A binder to this helical face of Regulator of sigma D from Celerinatantimonas had to cover aliphatic and aromatic side chains interspersed with carboxylates. Burying nonpolar surface is generally favorable, but stripping water from a neighboring acid is costly unless a polar partner replaces it.

Target sequence: MLKRVAQAQQRWGGASQVIDNWLAERSQLIVEYCQLVGQKQPKSMQKLPQLEQIQHFCHHLVDYVSTGHFGVFDQIIEDCQDYRRVHGYIQQLAPTTEIIVDFYDKYVEVSDLSELNEFIDTLGIIGESLENRFAIEDKLLAELYQHVVAEQAQTNP

Starting antibody Fv: VH: EVQLVESGGGLVQPGRSLRLSCAASGFPLHRYSMHWVRQAPGKGLEWVSGIAPLRSITGYADSVKGRFTISRDNAKNSLYLQMNSLRAEDTALYYCAKYDGLFPRPDEDSNVWGQGTMVTVSS VL: DIQMTQSPSSVSASVGDRVTITCRATQGIRRGLAWYQQKPGKAPKLLIYAAIFLHSGVPSRFSGSGSGTDFTLTISSLQPEDFATYYCQQYSETSWTFGGGTKVEIK

Modelled complex:
């Protein structure tokens, strides 16, 4: 997941300020996810994440989805050549949105994490959904950058 | 199925208050952008207020700012409009409307309106 | 503080006619525009969202076009059930603005 963020920023970064900020949000979101699952130092098990960490991650999930929907996707549709294909990709995000919102609803105001195994399983589902979401979002960015590259080739032979 | 039912309208004197309710069924109301829209008799549609999905970010028309408050109750799956300091120009049919917001589904239930509740402000 | 100017305010037309309704925003709204149909005594019904996409169940004779500030709703061949009032609407996460409406009447 962190490698995917670095690759996305390296490949798509610098196209616009909105997209750059959004990819930075994606990077931060993945860091927070990894902190919750404890992948950095597995020898020292983090038995219970702090409830404030979980709430912050939940808010950031929704903020990331919102920034994409209201900031980035409208720009891609406006600037792309094949708006039907772009619209189709945006519609493919819906299953991942539902999983993210289900997670948000369950954990944003959680006061007691007594079922740690259930949380860990649910966090795995979120990780898979984020990977699927980022792959579709990267297809959307590829549609934008193919158009930008073609325009630059025409103006600077 | 997917429905919005408004209630709480009626006849009220200027300067008084009313609270409108909108009960949602068939979907979790808090996941969608929810709005109040009014239509005075024989007039066009006028947006009144909206609330963002999931978070409590709200918006108001200039004509109602400071007097009206939109809110929701997730446990009751209901949207509310508290209307204070009512004026004659607030007389209208008040609609509750669902908008897909952050989570667009381009299916047939993506935009749903209620039948409206009538508010009459008269002495 | 976006305002929507809709024209014409009314249209008198016959069954089979092409009807065009325009809507102009006071500032750019990209494709954040919807079109609604309202019949007397009924709630508004969504026709077009994101300026150009037909809502589910809406007949293909309806189409939308435009982006930025200038938008158009077209009914390619008017049917008896299309006599109604039409509204354009700018939308965002928490704020909406409606046009003044266009009444389409039978000639």
């Amino acid at each position: 997941m962190l490698k995917r963020v670095a690759q996305a920023q390296q490949r798509w970064g610098g196209a616009s300020q909105v997209i750059d900020n959004w990819l930075a949000e994606r990077s931060q979101l993945i860091v927070e996810y990894c902190q919750l699952v404890g992948q950095k130092q597995p020898k020292s098990m983090q038995k219970l994440p702090q409830l404030e960490q979980i709430q912050h991650f939940c808010h950031h999930l929704v903020d990331y989805v919102s920034t994409g929907h209201f900031g980035v996707f409208d720009q891609i549709i406006e600037d792309c050549q094949d708006y039907r294909r772009v619209h189709g990709y945006i519609q493919q995000l819906a299953p991942t949105t539902e999983i993210i919102v289900d997670f948000y609803d369950k954990y944003v105001e959680v006061s007691d994490l007594s079922e740690l195994n259930e949380f860990i399983d649910t966090l795995g589902i979120i990780g898979e959904s984020l990977e699927n979401r980022f792959a579709i979002e990267d297809k959307l960015l590829a549609e934008l950058y193919q158009h930008v590259v073609a325009e630059q080739a025409q103006t600077n032979p | 199925e997917v429905q919005l039912v408004e209630s709480g309208g009626g006849l009220v004197q200027p300067g008084r208050s009313l609270r409108l309710s909108c009960a949602a069924s068939g979907f979790p109301l808090h996941r969608y952008s929810m709005h109040w829209v009014r239509q005075a008799p024989g007039k066009g549609l006028e947006w009144v207020s909206g609330i963002a999905p999931l978070r409590s970010i709200t918006g108001y028309a200039d004509s109602v700012k400071g007097r009206f408050t939109i809110s929701r109750d997730n446990a009751k799956n209901s949207l509310y409009l508290q209307m204070n300091s009512l004026r004659a120009e607030d007389t209208a049919l008040y609609y509750c409307a669902k908008y897909d917001g952050l989570f667009p589904r381009p299916d047939e239930d993506s935009n749903v309106w209620g039948q409206g509740t009538m508010v009459t402000v008269s002495s | 503080d976006i305002q929507m100017t809709q024209s014409p305010s009314s249209v008198s037309a016959s069954v089979g006619d092409r009807v065009t309704i325009t809507c102009r925003a006071t500032q750019g709204i990209r494709r954040g525009l919807a079109w609604y149909q309202q019949k007397p005594g009924k709630a508004p019904k969504l026709l077009i969202y994101a300026a150009i996409f037909l809502h589910s169940g809406v007949p293909s004779r309806f189409s939308g076009s435009g982006s930025g500030t200038d938008f158009t709703l077209t009914i390619s061949s008017l049917q008896p059930e299309d006599f109604a009032t039409y509204y354009c609407q700018q939308y965002s996460e928490t704020s909406w603005t409606f046009g003044g409406g266009t009444k389409v009447e039978i000639k």

Nothing here was measured: the structures and all effects on binding were predicted by computation. Each mutant was compared with the reference, the best design up to that point. Numbering is sequential along each chain; antibody residues are marked VH or VL, and unmarked residues belong to the target.

## Mutant 1: CDR-H3

VH Asp100 to Ser with VH Pro104 to Leu was predicted to be neutral, and the starting design remained the reference. VH Pro104 had grazed His69 and Ala94, whereas the leucine packed against His69 and Ile90. VH position 100 made no steady contact either way. VL Glu93 lost its packing against Phe70, which may have offset any gain.

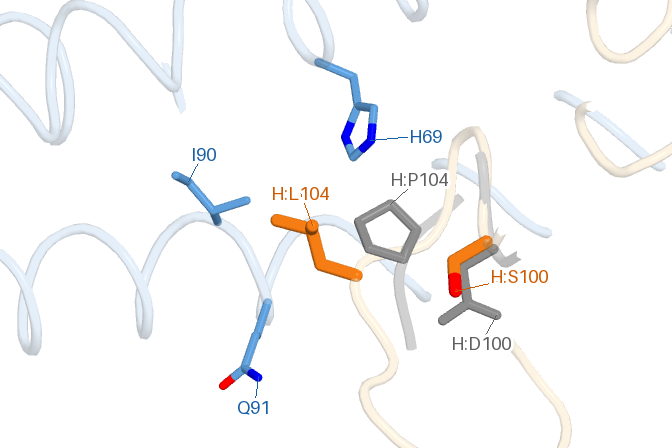
VH Pro104 to Leu and VH Asp100 to Ser, with old side chains in gray, new ones in orange, and target His69, Ile90 and Gln91 in blue. Here and below, any dashes link polar atoms that lie close in one sampled model; the text goes by what most predictions agree on, which may be fewer bonds.

## Mutant 2: CDR-H1 and CDR-H3

With VH Arg31 to Lys and VH Phe103 to Val, predicted affinity was much lower. VH Arg31 had formed salt bridges with Asp102 and Asp105 and rested on Val101, while VH Phe103 covered Thr97 and Val101. The mutant could not be placed reliably. Lysine lacks arginine's broad hydrogen-bonding group and valine has less reach than phenylalanine, so either could have contributed.

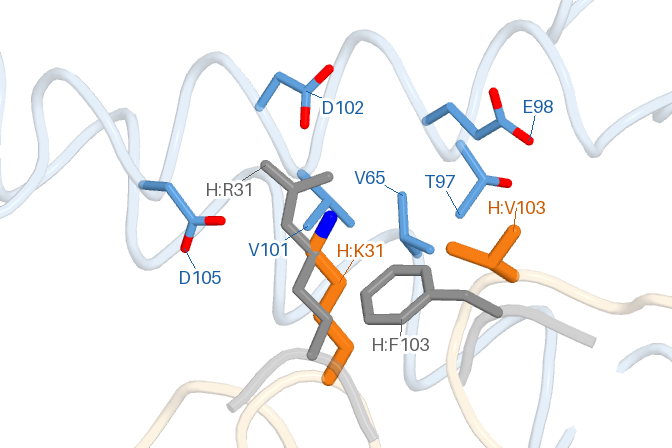
VH Arg31 to Lys and VH Phe103 to Val, with target Thr97, Val101, Asp102 and Asp105.

## Mutant 3: CDR-L1

The mutant carrying VL Ile29 to Ser and VL Arg31 to Leu outperformed the starting design by a wide margin in silico and became the reference. VL Ser29 hydrogen-bonded to Asp74, where isoleucine had made no steady contact. VL position 31 traded a salt bridge with Glu78 for light contacts with His69, Asp74, Ile77, Tyr83 and His87.

Other residues adjusted too. VL Arg30 moved from Gln75 to Tyr83, VL Ala50 gained a backbone hydrogen bond with Tyr83, and VH Arg55 left His59 and hydrogen-bonded to Ser66. The pair of substitutions probably let the Fv settle into a better fit.

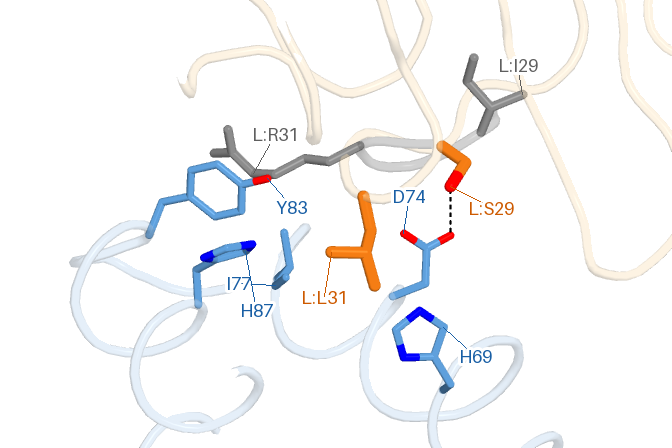
VL Arg31 to Leu and VL Ile29 to Ser, with the old binder overlaid on the new pose near target His69, Asp74, Ile77, Tyr83 and His87.

## Mutant 4: CDR-H2 and CDR-L2

VH Arg55 to Val with VL Ile52 to Ser was predicted to be strongly deleterious. VH Arg55 had paired with Asp63, hydrogen-bonded to Ser66 and leaned on Val62, while VL Ile52 lay against Tyr83 and Arg84. No trustworthy bound model emerged, plausibly because valine cannot make those polar bonds and serine offers little nonpolar surface.

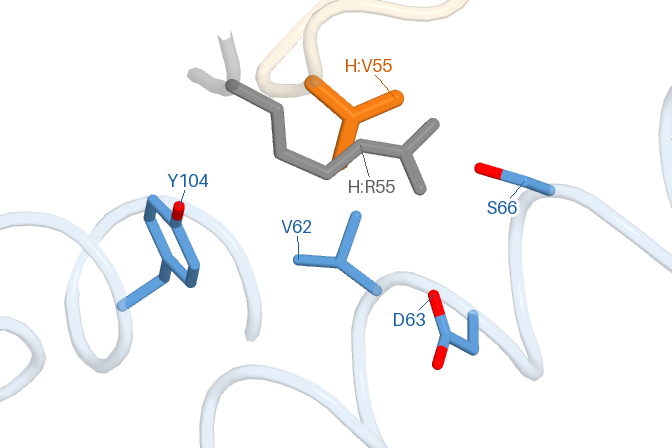
VH Arg55 to Val, with target Val62, Asp63, Ser66 and Tyr104.

## Mutant 5: CDR-H1 and CDR-H3

Predicted affinity was far lower after VH Arg31 to Gln and VH Arg105 to Asp. The first removed the charge that paired with Asp102 and Asp105. The second reversed the charge of a residue that only brushed Ala94 in the reference, though it had paired with Glu98 in the starting design. The binding mode was uncertain, but a more negative surface probably suited this acidic stretch poorly.

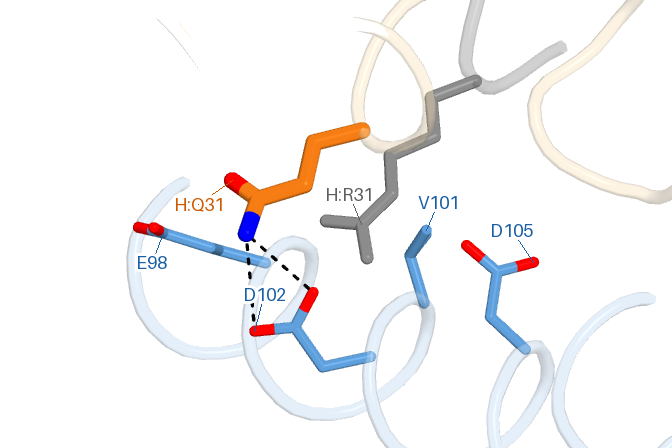
VH Arg31 to Gln, with target Glu98, Val101, Asp102 and Asp105.

## Mutant 6: VL framework and CDR-L3

Combining VL Tyr49 to Phe with VL Ser92 to Glu gave a mutant that underperformed in silico. Before and after, these positions only skimmed His87 and Phe70, respectively, and VH Phe103 gained packing against Val101. The contacts did not explain the loss.

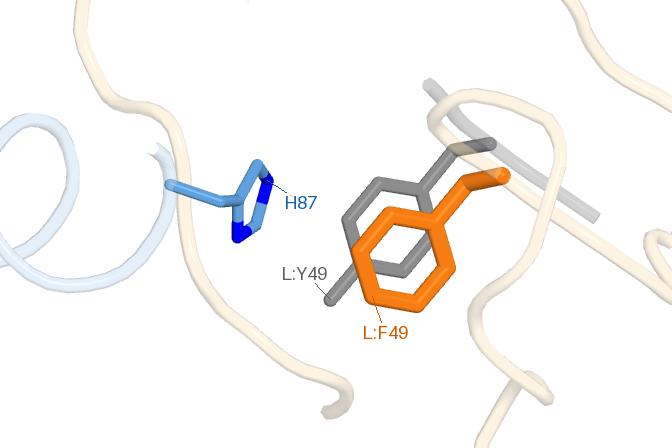
VL Tyr49 to Phe beside target His87.

## Mutant 7: CDR-L1

VL Ser29 to Ile, a reversion, together with VL Leu31 to Tyr was predicted to be highly deleterious. The tyrosine packed against Ile77 and Tyr83 more fully than leucine had, but the hydrogen bond from VL Ser29 to Asp74 disappeared. VL Arg30 shifted from Tyr83 to Glu78, and although VH Leu102 gained packing on His69, VH Leu54 and VH Arg55 lost hydrogen bonds to Tyr104 and Ser66. This fitted a role for the serine, though the bulky tyrosine may also have disturbed the pose.

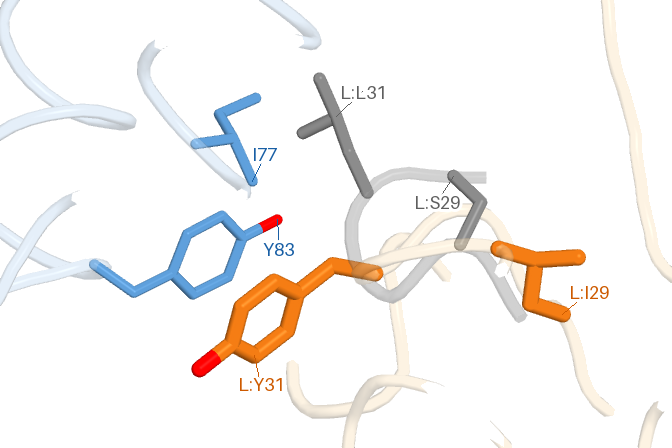
VL Leu31 to Tyr and VL Ser29 to Ile, with the old binder overlaid on the new pose near target Ile77 and Tyr83.

## Mutant 8: CDR-L2

VL Ala50 to Gly and VL Phe53 to Tyr gave lower predicted affinity. The backbone hydrogen bond between VL position 50 and Tyr83 was lost. VL Phe53 had spanned Tyr83, Arg84 and His87, but tyrosine kept only His87. A more flexible backbone or a more polar ring may have loosened this loop's fit.

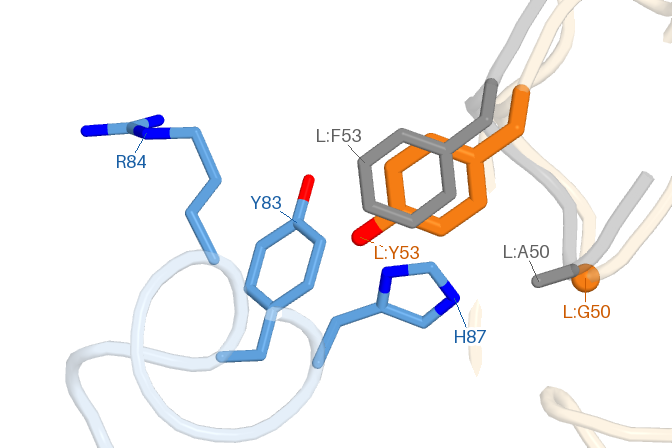
VL Phe53 to Tyr and VL Ala50 to Gly, with target Tyr83, Arg84 and His87.

## Mutant 9: CDR-H3

VH Phe103 to Leu with VH Pro104 to Leu was predicted to be beneficial, and both were carried into the new reference. VH Leu103 added Ala94 to the Thr97 contact that phenylalanine had made. VH Leu104 retained proline's packing against His69 and Ile90, and met Gln91 through a backbone hydrogen bond in place of packing. Flexible aliphatic side chains may have fitted the helices better than rings. Since VH Leu104 had also appeared in the neutral mutant 1, any benefit from it seemed to depend on context.

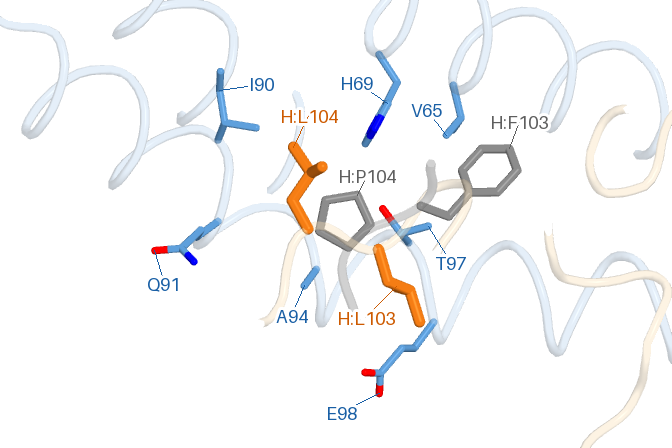
VH Pro104 to Leu and VH Phe103 to Leu, with target His69, Ile90, Gln91, Ala94 and Thr97.

## Mutant 10: CDR-H2 and CDR-L3

Predicted affinity was essentially unchanged by VH Ile57 to Thr and VL Ser92 to Thr, and neither was kept. VH position 57 had no lasting target contact, and VL position 92 still only grazed Phe70, so there was apparently little to gain or lose.

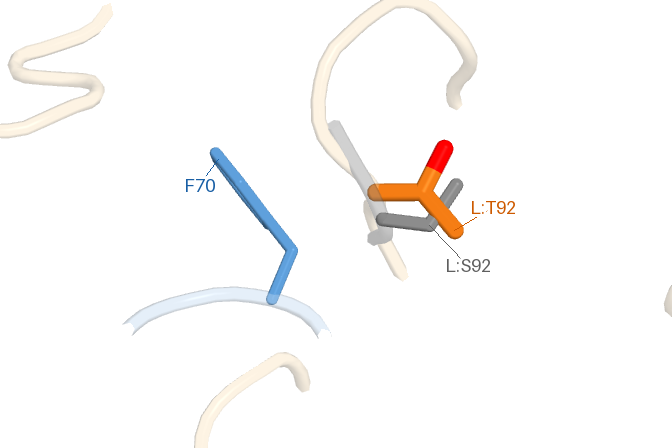
VL Ser92 to Thr beside target Phe70.

## Mutant 11: CDR-H1 and CDR-H3

With VH Ser33 to Glu and VH Asp100 to Ser, the Fv underperformed badly in silico. Neither original residue had engaged the target steadily. VH Glu33 just reached Phe70, VH Ser100 found no partner, and VH Arg55 lost its packing against Val62. A carboxylate beside a nonpolar ring may have lost water without compensation.

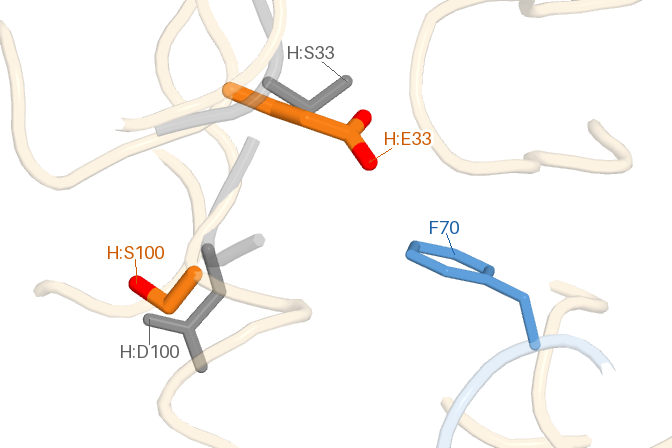
VH Ser33 to Glu and VH Asp100 to Ser, with target Phe70.

## Mutant 12: CDR-H1 and CDR-H2

VH Ser33 to Glu, now paired with VH Ile57 to Thr, was predicted to be deleterious, though less so than mutant 11. The glutamate again brushed Phe70, and VH position 57 remained without steady contact. Both of its partner substitutions had appeared in neutral mutants, making VH Glu33 the likely liability, although it was never tested alone.

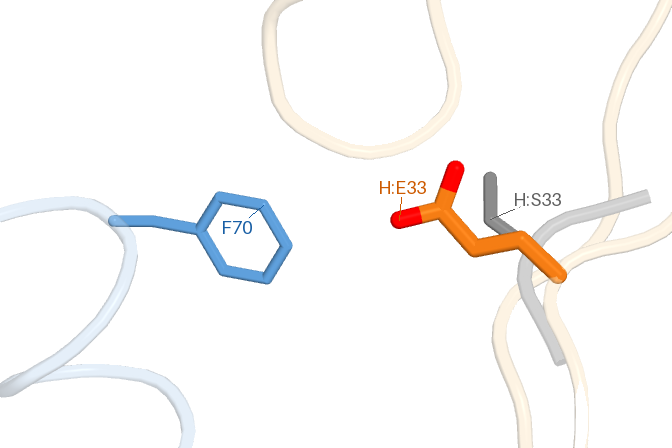
VH Ser33 to Glu beside target Phe70.

## Mutant 13: CDR-H3 and CDR-L1

VH Leu102 to Gln and VL Ser29 to Asn left predicted affinity much lower. VH Leu102 had nestled against Val65 and His69, whereas glutamine merely skimmed Gln91. VH Gly101 lost its backbone hydrogen bond to His69, and VH Leu103 came off Thr97. VL Asn29 touched Asp74 without serine's hydrogen bond. Its new backbone hydrogen bond with Glu78, and new contacts between VH Arg55 and His59, apparently could not compensate.

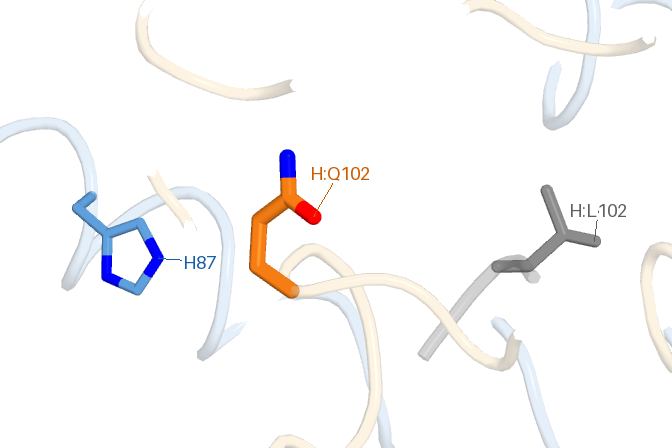
VH Leu102 to Gln, with the old binder overlaid on the new pose and target His87 drawn.

## Mutant 14: CDR-H3 and CDR-L3

VH Tyr99 to Asp with VL Ser92 to Thr was predicted to be neutral, so the reference stood. Neither residue at VH position 99 engaged the target steadily, which may explain the tolerance of so large a chemical change. VL position 92 kept its glancing contact with Phe70, and VH Leu102 added packing against Ser66.

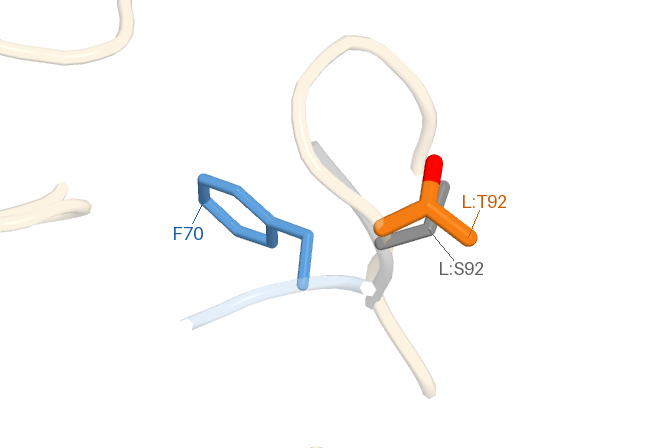
VL Ser92 to Thr, with target Phe70.

## Mutant 15: CDR-H3 and CDR-L3

The mutant with VH Glu108 to Lys and VL Tyr91 to Glu underperformed the reference in silico. Neither position made steady target contact before or after, so direct contacts offered no explanation.

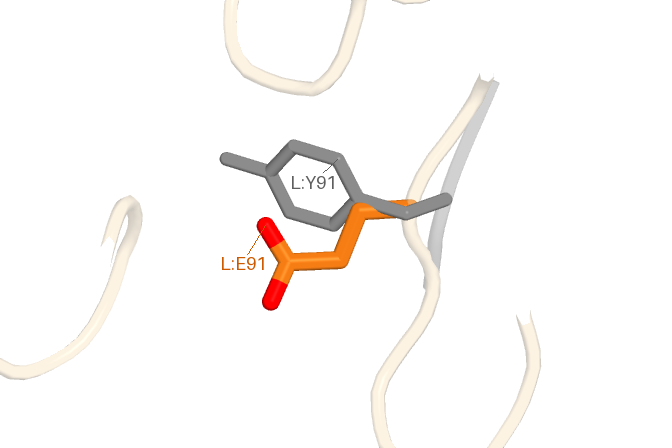
VL Tyr91 to Glu, with no target residue near enough to be drawn.

## What the predictions favored

Mutant 9 was the best design overall, carrying VL Ile29 to Ser, VL Arg31 to Leu, VH Phe103 to Leu and VH Pro104 to Leu. Its predicted affinity was far higher than the starting design's, and its interface was modelled with moderate confidence.

Final Fv: VH: EVQLVESGGGLVQPGRSLRLSCAASGFPLHRYSMHWVRQAPGKGLEWVSGIAPLRSITGYADSVKGRFTISRDNAKNSLYLQMNSLRAEDTALYYCAKYDGLLLRPDEDSNVWGQGTMVTVSS VL: DIQMTQSPSSVSASVGDRVTITCRATQGSRLGLAWYQQKPGKAPKLLIYAAIFLHSGVPSRFSGSGSGTDFTLTISSLQPEDFATYYCQQYSETSWTFGGGTKVEIK

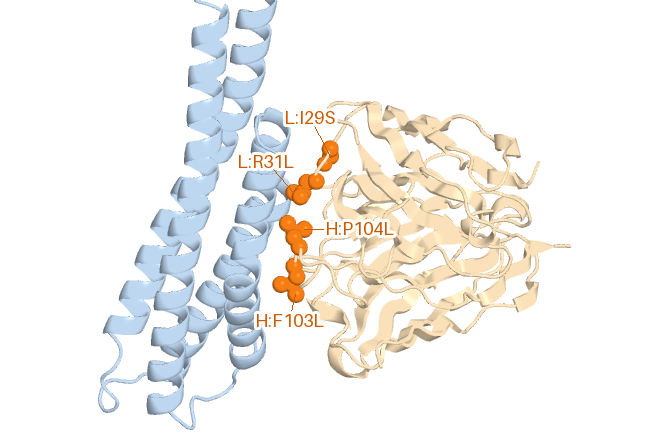
The final complex, with the target in pale blue, the binder in pale orange, and side chains that differ from the start as orange spheres.

Because substitutions came in pairs, preferences at single positions remained inferences. On VH, the predictions favored arginines facing acids: VH Arg31 at Asp102 and Asp105, VH Arg55 at Asp63, and VH Arg105 at Glu98. They also favored leucines at VH positions 102 to 104, covering Val65, His69, Ile90, Ala94 and Thr97. VH His30 at Asp105 and VH Leu54 against Val62, Val101 and Tyr104 belonged to the interface but were never varied.

On VL, the favored arrangement was a small hydrogen-bond donor, VL Ser29, at Asp74, with VL Leu31 against Ile77. Nonpolar VL Ala50, VL Ile52 and VL Phe53 met the patch formed by Tyr83, Arg84 and His87.

The predictions disfavored mutants that replaced the VH arginines, put polar side chains at the nonpolar contacts, or introduced glutamate at VH position 33 or VL positions 91 and 92, where it found no charged partner on the target.